Q: A phenylalanine sits on a strand of the Veg protein, among leucines and charged side chains. How does a nanobody meet that surface? Here are the sequences, each numbered sequentially rather than by an antibody scheme.

Veg target: MATVQTLDKIRVSLERHIGKKILLKANKGRKQIITKEGILEKVYPSVFVIKLDDESNGYPRVSYSYSDLLTSNVKLQVFRDQDKLQIS

Starting nanobody: EVQLQASGGGLVQAGGSLRLSCAASRSISSIIRTGWYRQAPGKQRELVASIFSSGSTLYPDSVKGRFAISRDNAENTVYLQMNSLKPEDTAVYYCNTLDVDFDDFWGQGTQVTVSS

Backbone model:
């Protein structure tokens, strides 16, 4: 069901929002869910990178695939100063 | 289920101030973001302030420096202090919360009218 075109649309959509505040909800498996604040830092061909606001462990970054967004294993809400955008 | 009650609206002259309150009916320990939105007649609803569980805040340029959002966790209440009000701030103001499951809850609106 997930095609290269579908994943590429997700990537292109995220590229517009690099540098913006985000809320992240991710499934860590076995029904463990994490919810974190961060910044959409980078978008690469196969993954995107979130810089987490949690500074307890130094400079925490996590990456996810675009299929993680398509399957809702990861949900992302993007915020900017002048309006809101939601990417699920 | 969380119910939200927004209050504090009213009629105020330009240059004046109002403080809006958004009180939650139950504990808000699972809330990761609270936002204030407004909608003027004939316009789309717009975000005017966000406060995140970290304490971080965001504002659009149209209200930055004039509006301040704050949170009182002991009272399960979020406030919007609106200063230097302008007629273009006239709108129905809504509060919204987002919980850790990314479920949105909306309060009923409170009318703010700013006369010239």

A: That residue is Veg Phe79. The binder's Arg33 and Phe52 rest against it and Veg Leu23, while CDR2 hydrogen-bonds to Veg Glu37 and CDR3 reaches Veg Lys25 and Thr35. Every structure and outcome here comes from prediction, with nothing measured in an assay.

Q: What happens when the binder takes Ser54→Lys, Val100→Thr, Asp101→Gln and Phe102→Ser together?

A: The modelled interface deteriorates, and the mutant has no reliable pose. Ser54 hydrogen-bonds to Veg Glu37, the backbones of Val100 and Asp101 bond to Veg Thr35 and Lys25, and Phe102 covers a patch spanning Veg Leu23 to Lys25, Lys75 and Gln77. Serine is probably too small to replace that ring, but no substitution is isolated. The starting design remains the incumbent, the best so far.

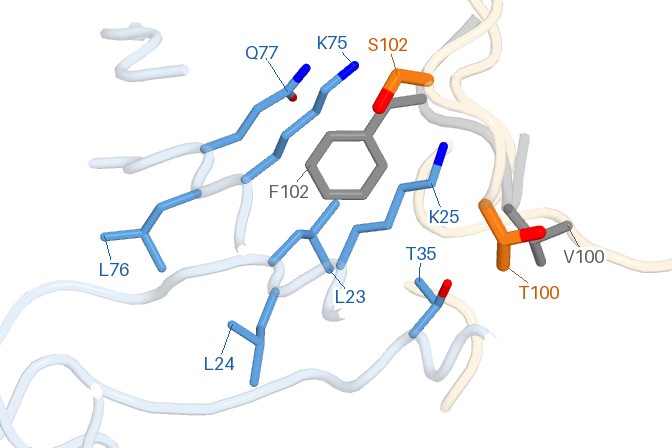
Phe102→Ser and Val100→Thr are overlaid on the earlier pose near Veg Leu23, Lys25 and Thr35, with old side chains gray, new ones orange and target residues blue. Here and below, any dashes link polar atoms that lie close in one sampled model; the text goes by what most predictions agree on, which may be fewer bonds.

Q: What about Leu58→Phe?

A: The modelled interface deteriorates here too. Leu58, in CDR2, lies against Veg Lys21 and Phe79, and with phenylalanine the binder cannot be placed confidently. A larger, rigid ring may not fit where leucine does, so leucine stays.

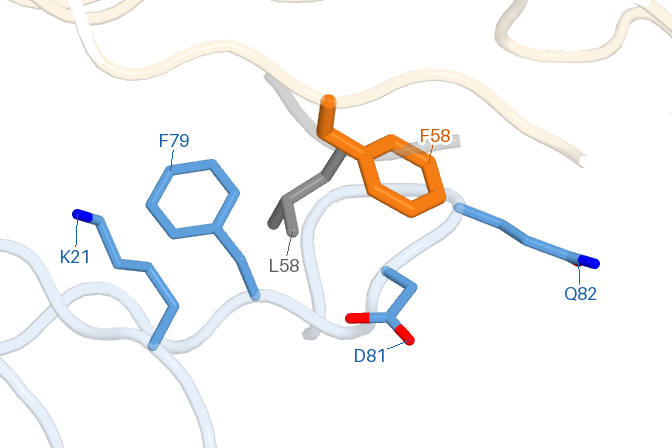
Leu58→Phe is shown beside Veg Lys21, Phe79, Asp81 and Gln82.

Q: And Val100→His?

A: It improves the modelled interface and becomes the incumbent. This CDR3 residue keeps its backbone hydrogen bond to Veg Thr35 and now also leans on that threonine, while the binder's Ser56 gains a hydrogen bond to Veg Lys21. The added contact plausibly explains the gain.

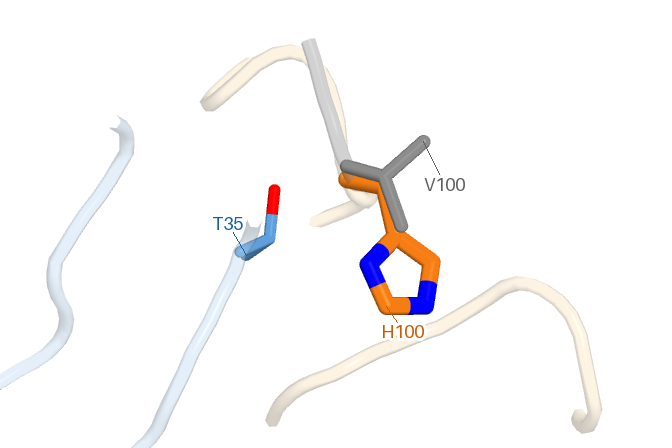
Val100→His is shown next to Veg Thr35.

Q: How does Arg33→Phe fare?

A: The modelled interface deteriorates sharply, and the mutant is dropped. Arg33, in CDR1, lies over Veg Leu23 and Phe79, with its positive charge close to Veg Lys84. Phenylalanine would remove that repulsion and offer a nonpolar face, yet no trustworthy pose emerges. The contacts do not explain why.

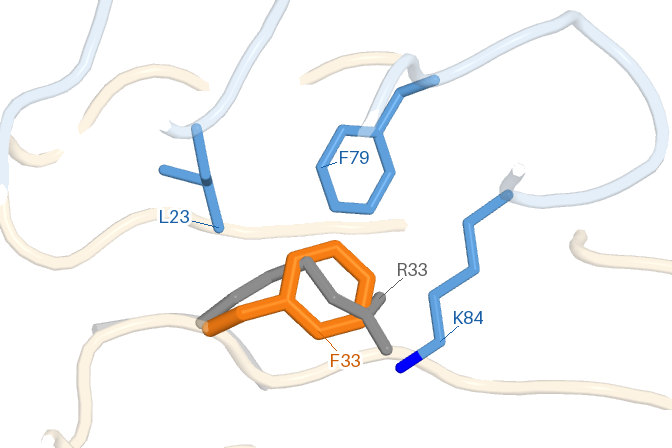
Arg33→Phe is overlaid on the earlier pose with Veg Leu23, Phe79 and Lys84.

Q: What does Leu98→Val do?

A: It makes the modelled interface deteriorate. Leu98, in CDR3, sits against Veg Gln77, whereas the shorter valine only grazes Gln77 and Lys84. Lost reach seems to be the cost in this setting, and the incumbent keeps leucine.

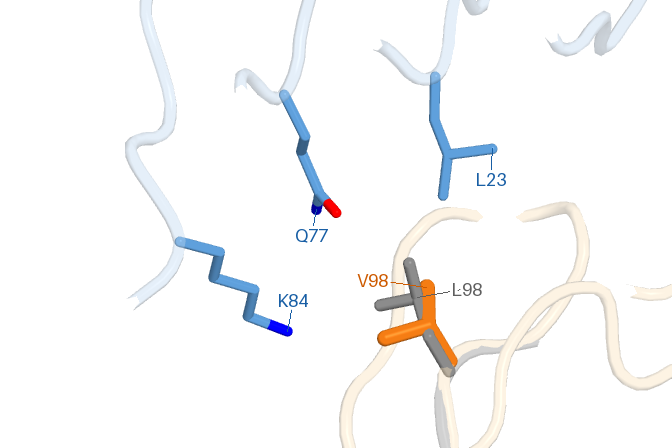
Leu98→Val is shown with Veg Leu23, Gln77 and Lys84.

Q: And Phe52→Arg with Asp101→Glu?

A: A large deterioration of the modelled interface follows, leaving the pose uncertain. Phe52, in CDR2, nestles among Veg Lys21, Leu23, Glu37 and Phe79, while Asp101 only brushes Veg Lys25 in this incumbent. Putting a charge in place of the well-packed ring is the likelier cause, though the pair is not separated.

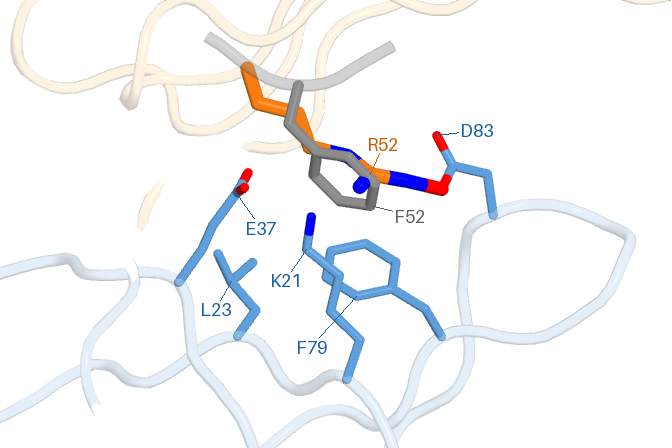
Phe52→Arg is shown among Veg Lys21, Leu23, Glu37 and Phe79.

Q: How about Ile32→Met with Phe52→Ser?

A: The modelled interface deteriorates badly, with no dependable placement. Ile32, in CDR1, contacts Veg Leu23 and Thr35, and Phe52 also covers Leu23. Methionine stays nonpolar, but serine would leave most of the ring's space empty. Both could disturb the packing around Leu23, and neither is kept.

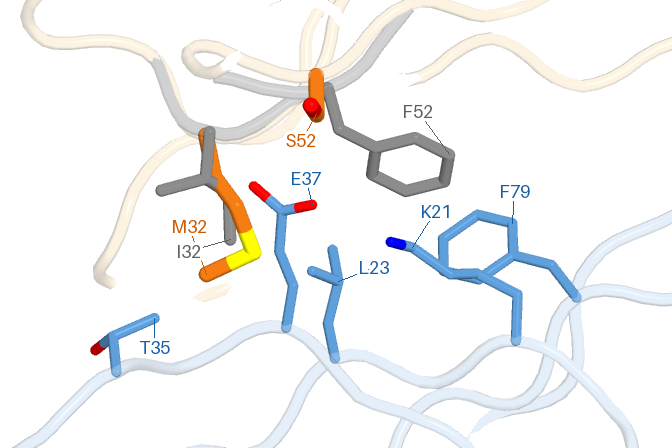
Phe52→Ser and Ile32→Met are overlaid on the earlier pose around Veg Leu23, Thr35, Glu37 and Phe79.

Q: What comes of Ser54→His with His100→Thr?

A: Again the modelled interface deteriorates steeply, and the docking becomes unreliable. Ser54 bonds to Veg Glu37 through both backbone and hydroxyl, a close arrangement that a bulky histidine may not reproduce. The histidine contact with Veg Thr35 is given up at the same time, so the cause may be shared.

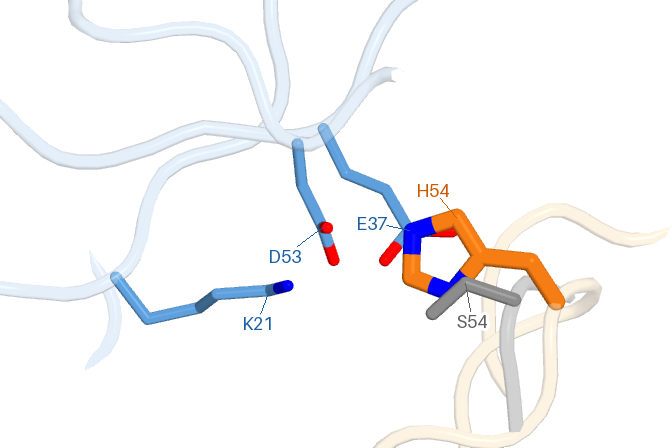
Ser54→His is overlaid on the earlier pose near Veg Lys21, Glu37 and Asp53.

Q: And Arg33→Asn with Phe102→Arg?

A: This mutant shows a severe deterioration in the modelled interface, and its pose is unresolved. Asparagine has less reach than Arg33 toward Veg Leu23 and Phe79. Arginine at 102 would put a positive charge between Veg Lys25 and Lys75, where the incumbent has a neutral ring. Either could be responsible.

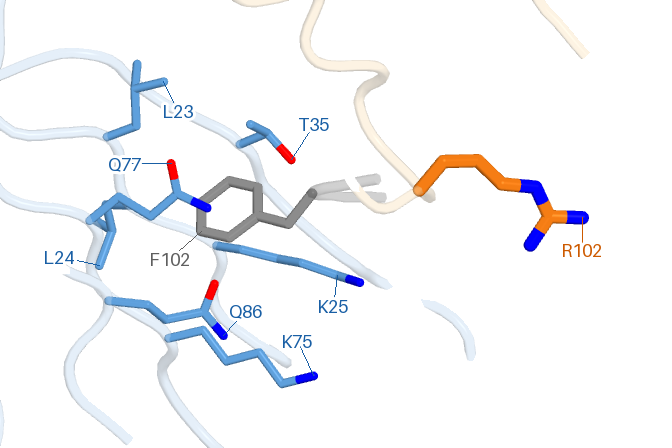
Phe102→Arg is overlaid on the earlier pose among Veg Leu23, Lys25, Lys75 and Gln77.

Q: What about Ile32→Val, His100→Thr, Asp101→Gln and Phe102→His together?

A: The modelled interface deteriorates greatly, with no credible pose. Valine shortens the side chain facing Veg Leu23 and Thr35, threonine changes the other contact with Thr35, and glutamine removes a negative charge near Veg Lys25. Histidine offers a smaller, more polar ring to the patch under Phe102. Their effects cannot be untangled, and the incumbent stands.

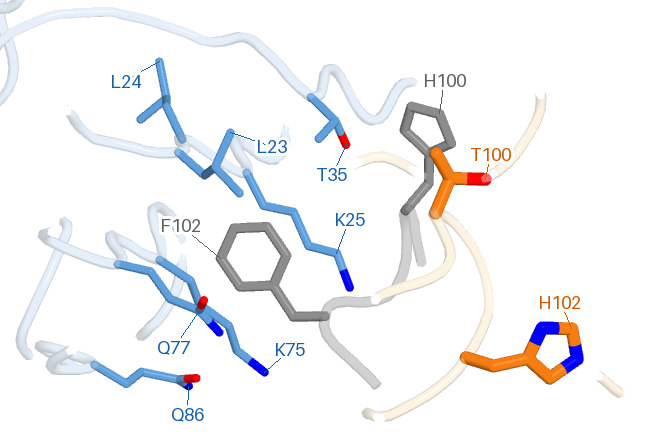
Phe102→His and His100→Thr are overlaid on the earlier pose near Veg Leu23, Lys25, Thr35 and Gln77.

Q: How do Ser53→Lys and His100→Val fare?

A: The modelled interface improves, giving a new incumbent. The restored valine both bonds through its backbone to Veg Thr35 and rests on it, so that contact does not require histidine. Lys53, in CDR2, keeps the backbone hydrogen bond to Veg Glu37 but loses the one from serine's hydroxyl. Only Lys53 now distinguishes this design from the start, so it accounts for the gain over that design. Its charge may suit the acidic neighbor, although no salt bridge appears.

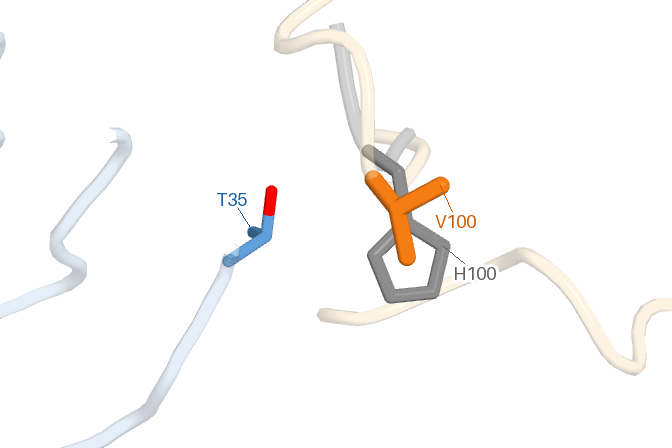
His100→Val is shown against Veg Thr35.

Q: And Arg33→Trp with Phe52→Tyr?

A: They make the modelled interface deteriorate heavily, and the binder finds no settled position. Both original residues lie on Veg Leu23 and Phe79. Adding a double ring and a hydroxyl over the same small patch may overcrowd it. Neither carries forward.

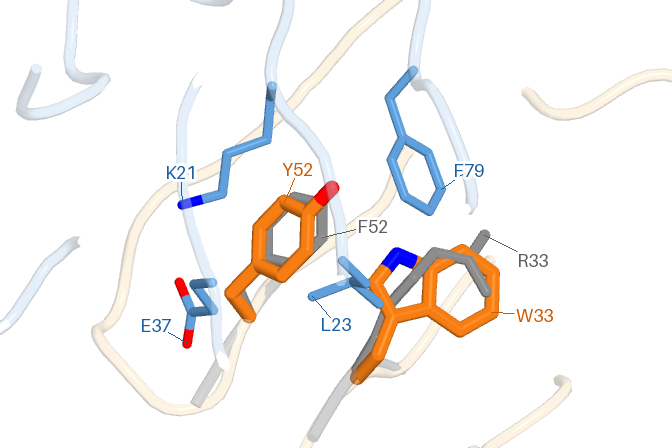
Phe52→Tyr and Arg33→Trp are overlaid on the earlier pose with Veg Lys21, Leu23, Glu37 and Phe79.

Q: What about Arg33→Phe with Asp104→Glu?

A: The modelled interface improves greatly, and this mutant takes over as incumbent. Phe33 lies against Veg Phe79 and Lys84, giving up arginine's contact with Leu23. In CDR3, Asp104 has no stable partner, but the longer glutamate forms a salt bridge with Veg Lys84. The binder's Tyr37 also hydrogen-bonds to Lys84, and its Glu46 bonds to and rests on Veg Gln82.

Arg33→Phe alone does poorly in an earlier background, so the ring probably depends on its company. Removing a positive charge near Lys84 while supplying a negative one may let that lysine settle into the interface.

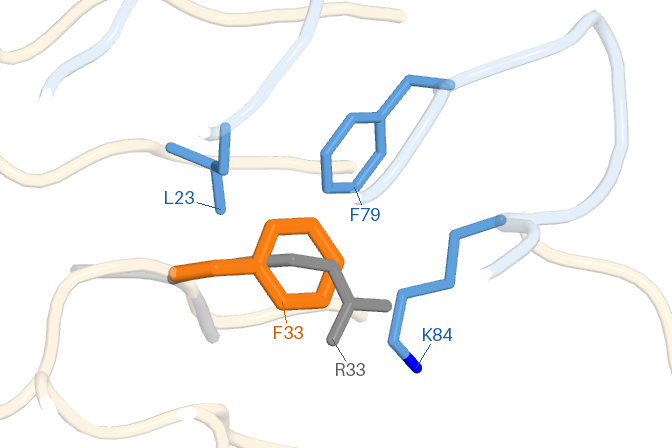
Arg33→Phe is shown with Veg Leu23, Phe79 and Lys84.

Q: And Leu98→Phe with Asp101→Asn?

A: The result is a large deterioration of the modelled interface, so both are discarded. Phe98 still touches Veg Gln77 and Lys84, and Asn101 retains the backbone bond to Veg Lys25. Elsewhere Phe33 gains contact with Veg Leu23, but Glu46 loses its bond to Veg Gln82 and Phe102 leaves Veg Leu76. Extra bulk and a lost negative charge may both matter, though these modest shifts hardly explain so big a drop.

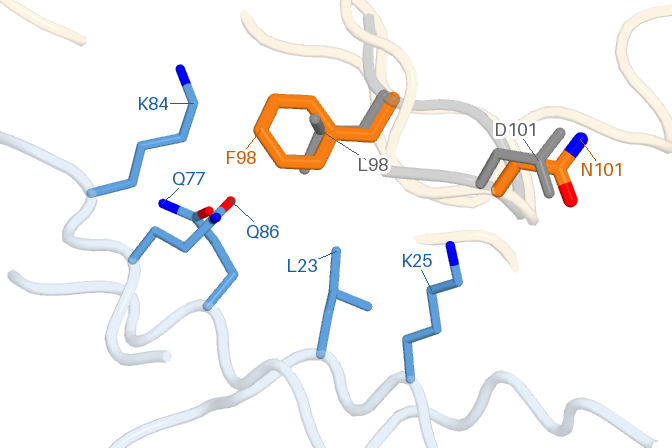
Leu98→Phe and Asp101→Asn are shown with Veg Lys25, Gln77 and Lys84.

Q: What happens with Leu58→Tyr and Phe102→Tyr?

A: The modelled interface deteriorates drastically, and the pose cannot be trusted. Leu58 rests on Veg Lys21, and tyrosine there echoes the earlier trouble with phenylalanine. At 102, a hydroxyl would need room and a bonding partner in the patch around Veg Leu23, Lys75 and Gln77. Either change might suffice, and the incumbent is unchanged.

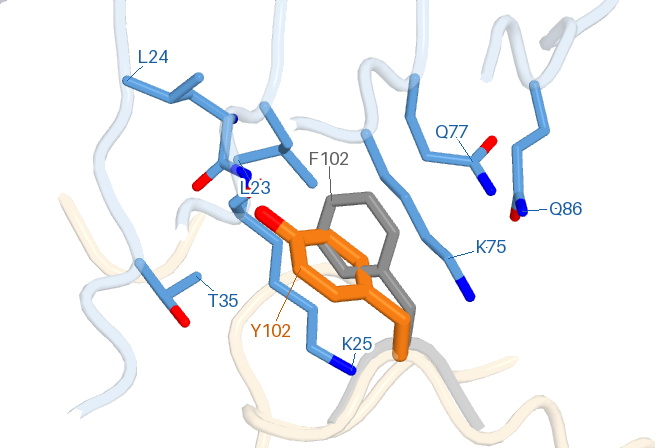
Phe102→Tyr is overlaid on the earlier pose among Veg Leu23, Lys25, Lys75 and Gln77.

Q: How about Phe52→Tyr with Asn96→Gly?

A: Here the modelled interface deteriorates strongly, with no convincing pose. Asn96, at the base of CDR3, hydrogen-bonds to Veg Lys84 in the incumbent; glycine removes that side chain and may loosen the loop. Tyrosine adds a hydroxyl to the ring sitting against Veg Leu23 and Phe79. Both mutants with Tyr52 fare poorly, but each carries another substitution.

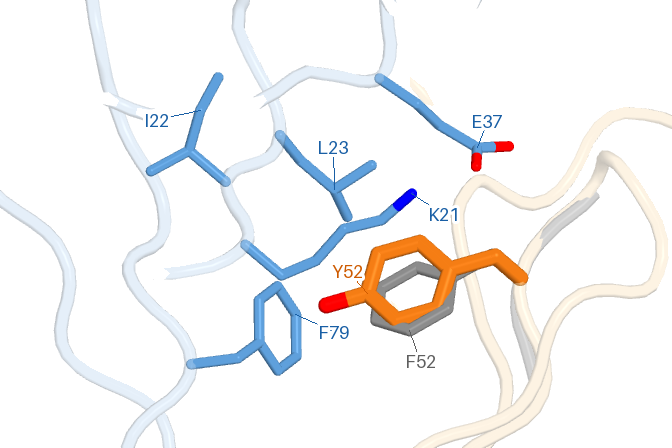
Phe52→Tyr is overlaid on the earlier pose with Veg Lys21, Leu23, Glu37 and Phe79.

Q: And Ile28→Ser, Ile32→Lys, Leu98→Val and Asp101→Glu together?

A: The modelled interface improves, and all four enter the incumbent. Lys32 preserves isoleucine's packing on Veg Leu23 and Thr35 and adds a hydrogen bond to the Thr35 backbone. Glu101 keeps its backbone bond to Veg Lys25 and adds a salt bridge to it. Position 28, in CDR1, has no lasting contact before or after, and Val98 holds Veg Gln77 but lets go of Lys84.

Elsewhere, the binder's Asp61 gains a backbone bond to Veg Asp81 and Phe102 reaches Veg Thr35. Phe33 and Tyr37 lose their contacts with Lys84, and Glu46 its bond to Gln82. The new polar links plausibly outweigh these losses. Since Leu98→Val is unfavorable alone in an earlier background, it may simply be tolerated here.

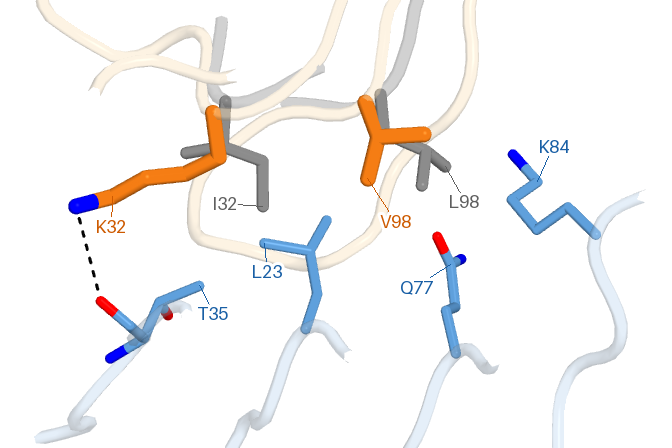
Ile32→Lys and Leu98→Val are shown with Veg Leu23, Thr35, Gln77 and Lys84.

Q: What do Val98→Lys and Glu101→Met do?

A: The modelled interface deteriorates by a wide margin. Lys98 still lies on Veg Gln77 and adds a hydrogen bond to it, but Met101 keeps only the backbone bond to Veg Lys25, forfeiting the salt bridge. In the framework, Leu47 loses its backbone bond to Veg Gln82 and its contact with Asp83, and Asp61 its bond to Veg Asp81. Making CDR3 more positive against a lysine-rich surface may shift the whole binder.

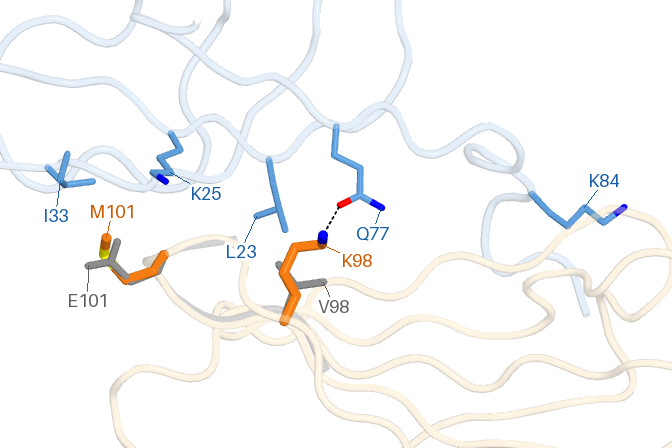
Val98→Lys and Glu101→Met are shown with Veg Lys25, Gln77 and Lys84.

Q: Which design is best overall?

A: The standing incumbent, with Ile28→Ser, Ile32→Lys, Arg33→Phe, Ser53→Lys, Leu98→Val, Asp101→Glu and Asp104→Glu. Its modelled interface is confidently placed and greatly improved over the start.

Its sequence: EVQLQASGGGLVQAGGSLRLSCAASRSSSSIKFTGWYRQAPGKQRELVASIFKSGSTLYPDSVKGRFAISRDNAENTVYLQMNSLKPEDTAVYYCNTVDVEFDEFWGQGTQVTVSS

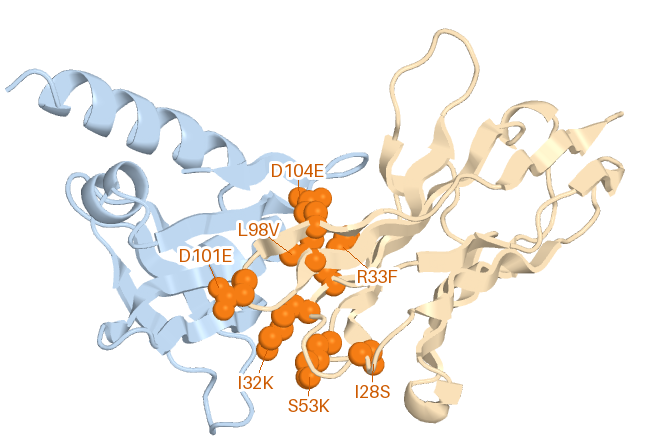
The final complex is shown with Veg pale blue, the nanobody pale orange and the side chains that differ from the start as orange spheres.

Q: What does this target want from a binder?

A: The predictions favor a nonpolar center with matched polar edges. The binder's Phe52 and Phe102 carry the broadest packing, both touching Veg Leu23, with Phe52 also on Phe79. Every mutant replacing either fares worse, although always alongside other substitutions. Phe33 suits Veg Phe79 in the design that also gains Glu104.

At the edges, the predictions favor glutamates at 101 and 104, long enough to pair with Veg Lys25 and Lys84. Near Veg Glu37 they favor a small hydrogen-bonding serine at 54 and lysine at 53. Lys32 supplies both packing and a hydrogen bond at Veg Thr35, where valine or histidine at 100 can also rest. Aliphatic residues suit 58 and 98, and the framework adds contacts to the Veg loop from Asp81 to Asp83.

They disfavor aromatic rings at 58 and, less certainly, extra bulk at 98, polar or charged replacements for the two central phenylalanines, and CDR3 changes that remove negative charge or add positive charge facing the target's lysines.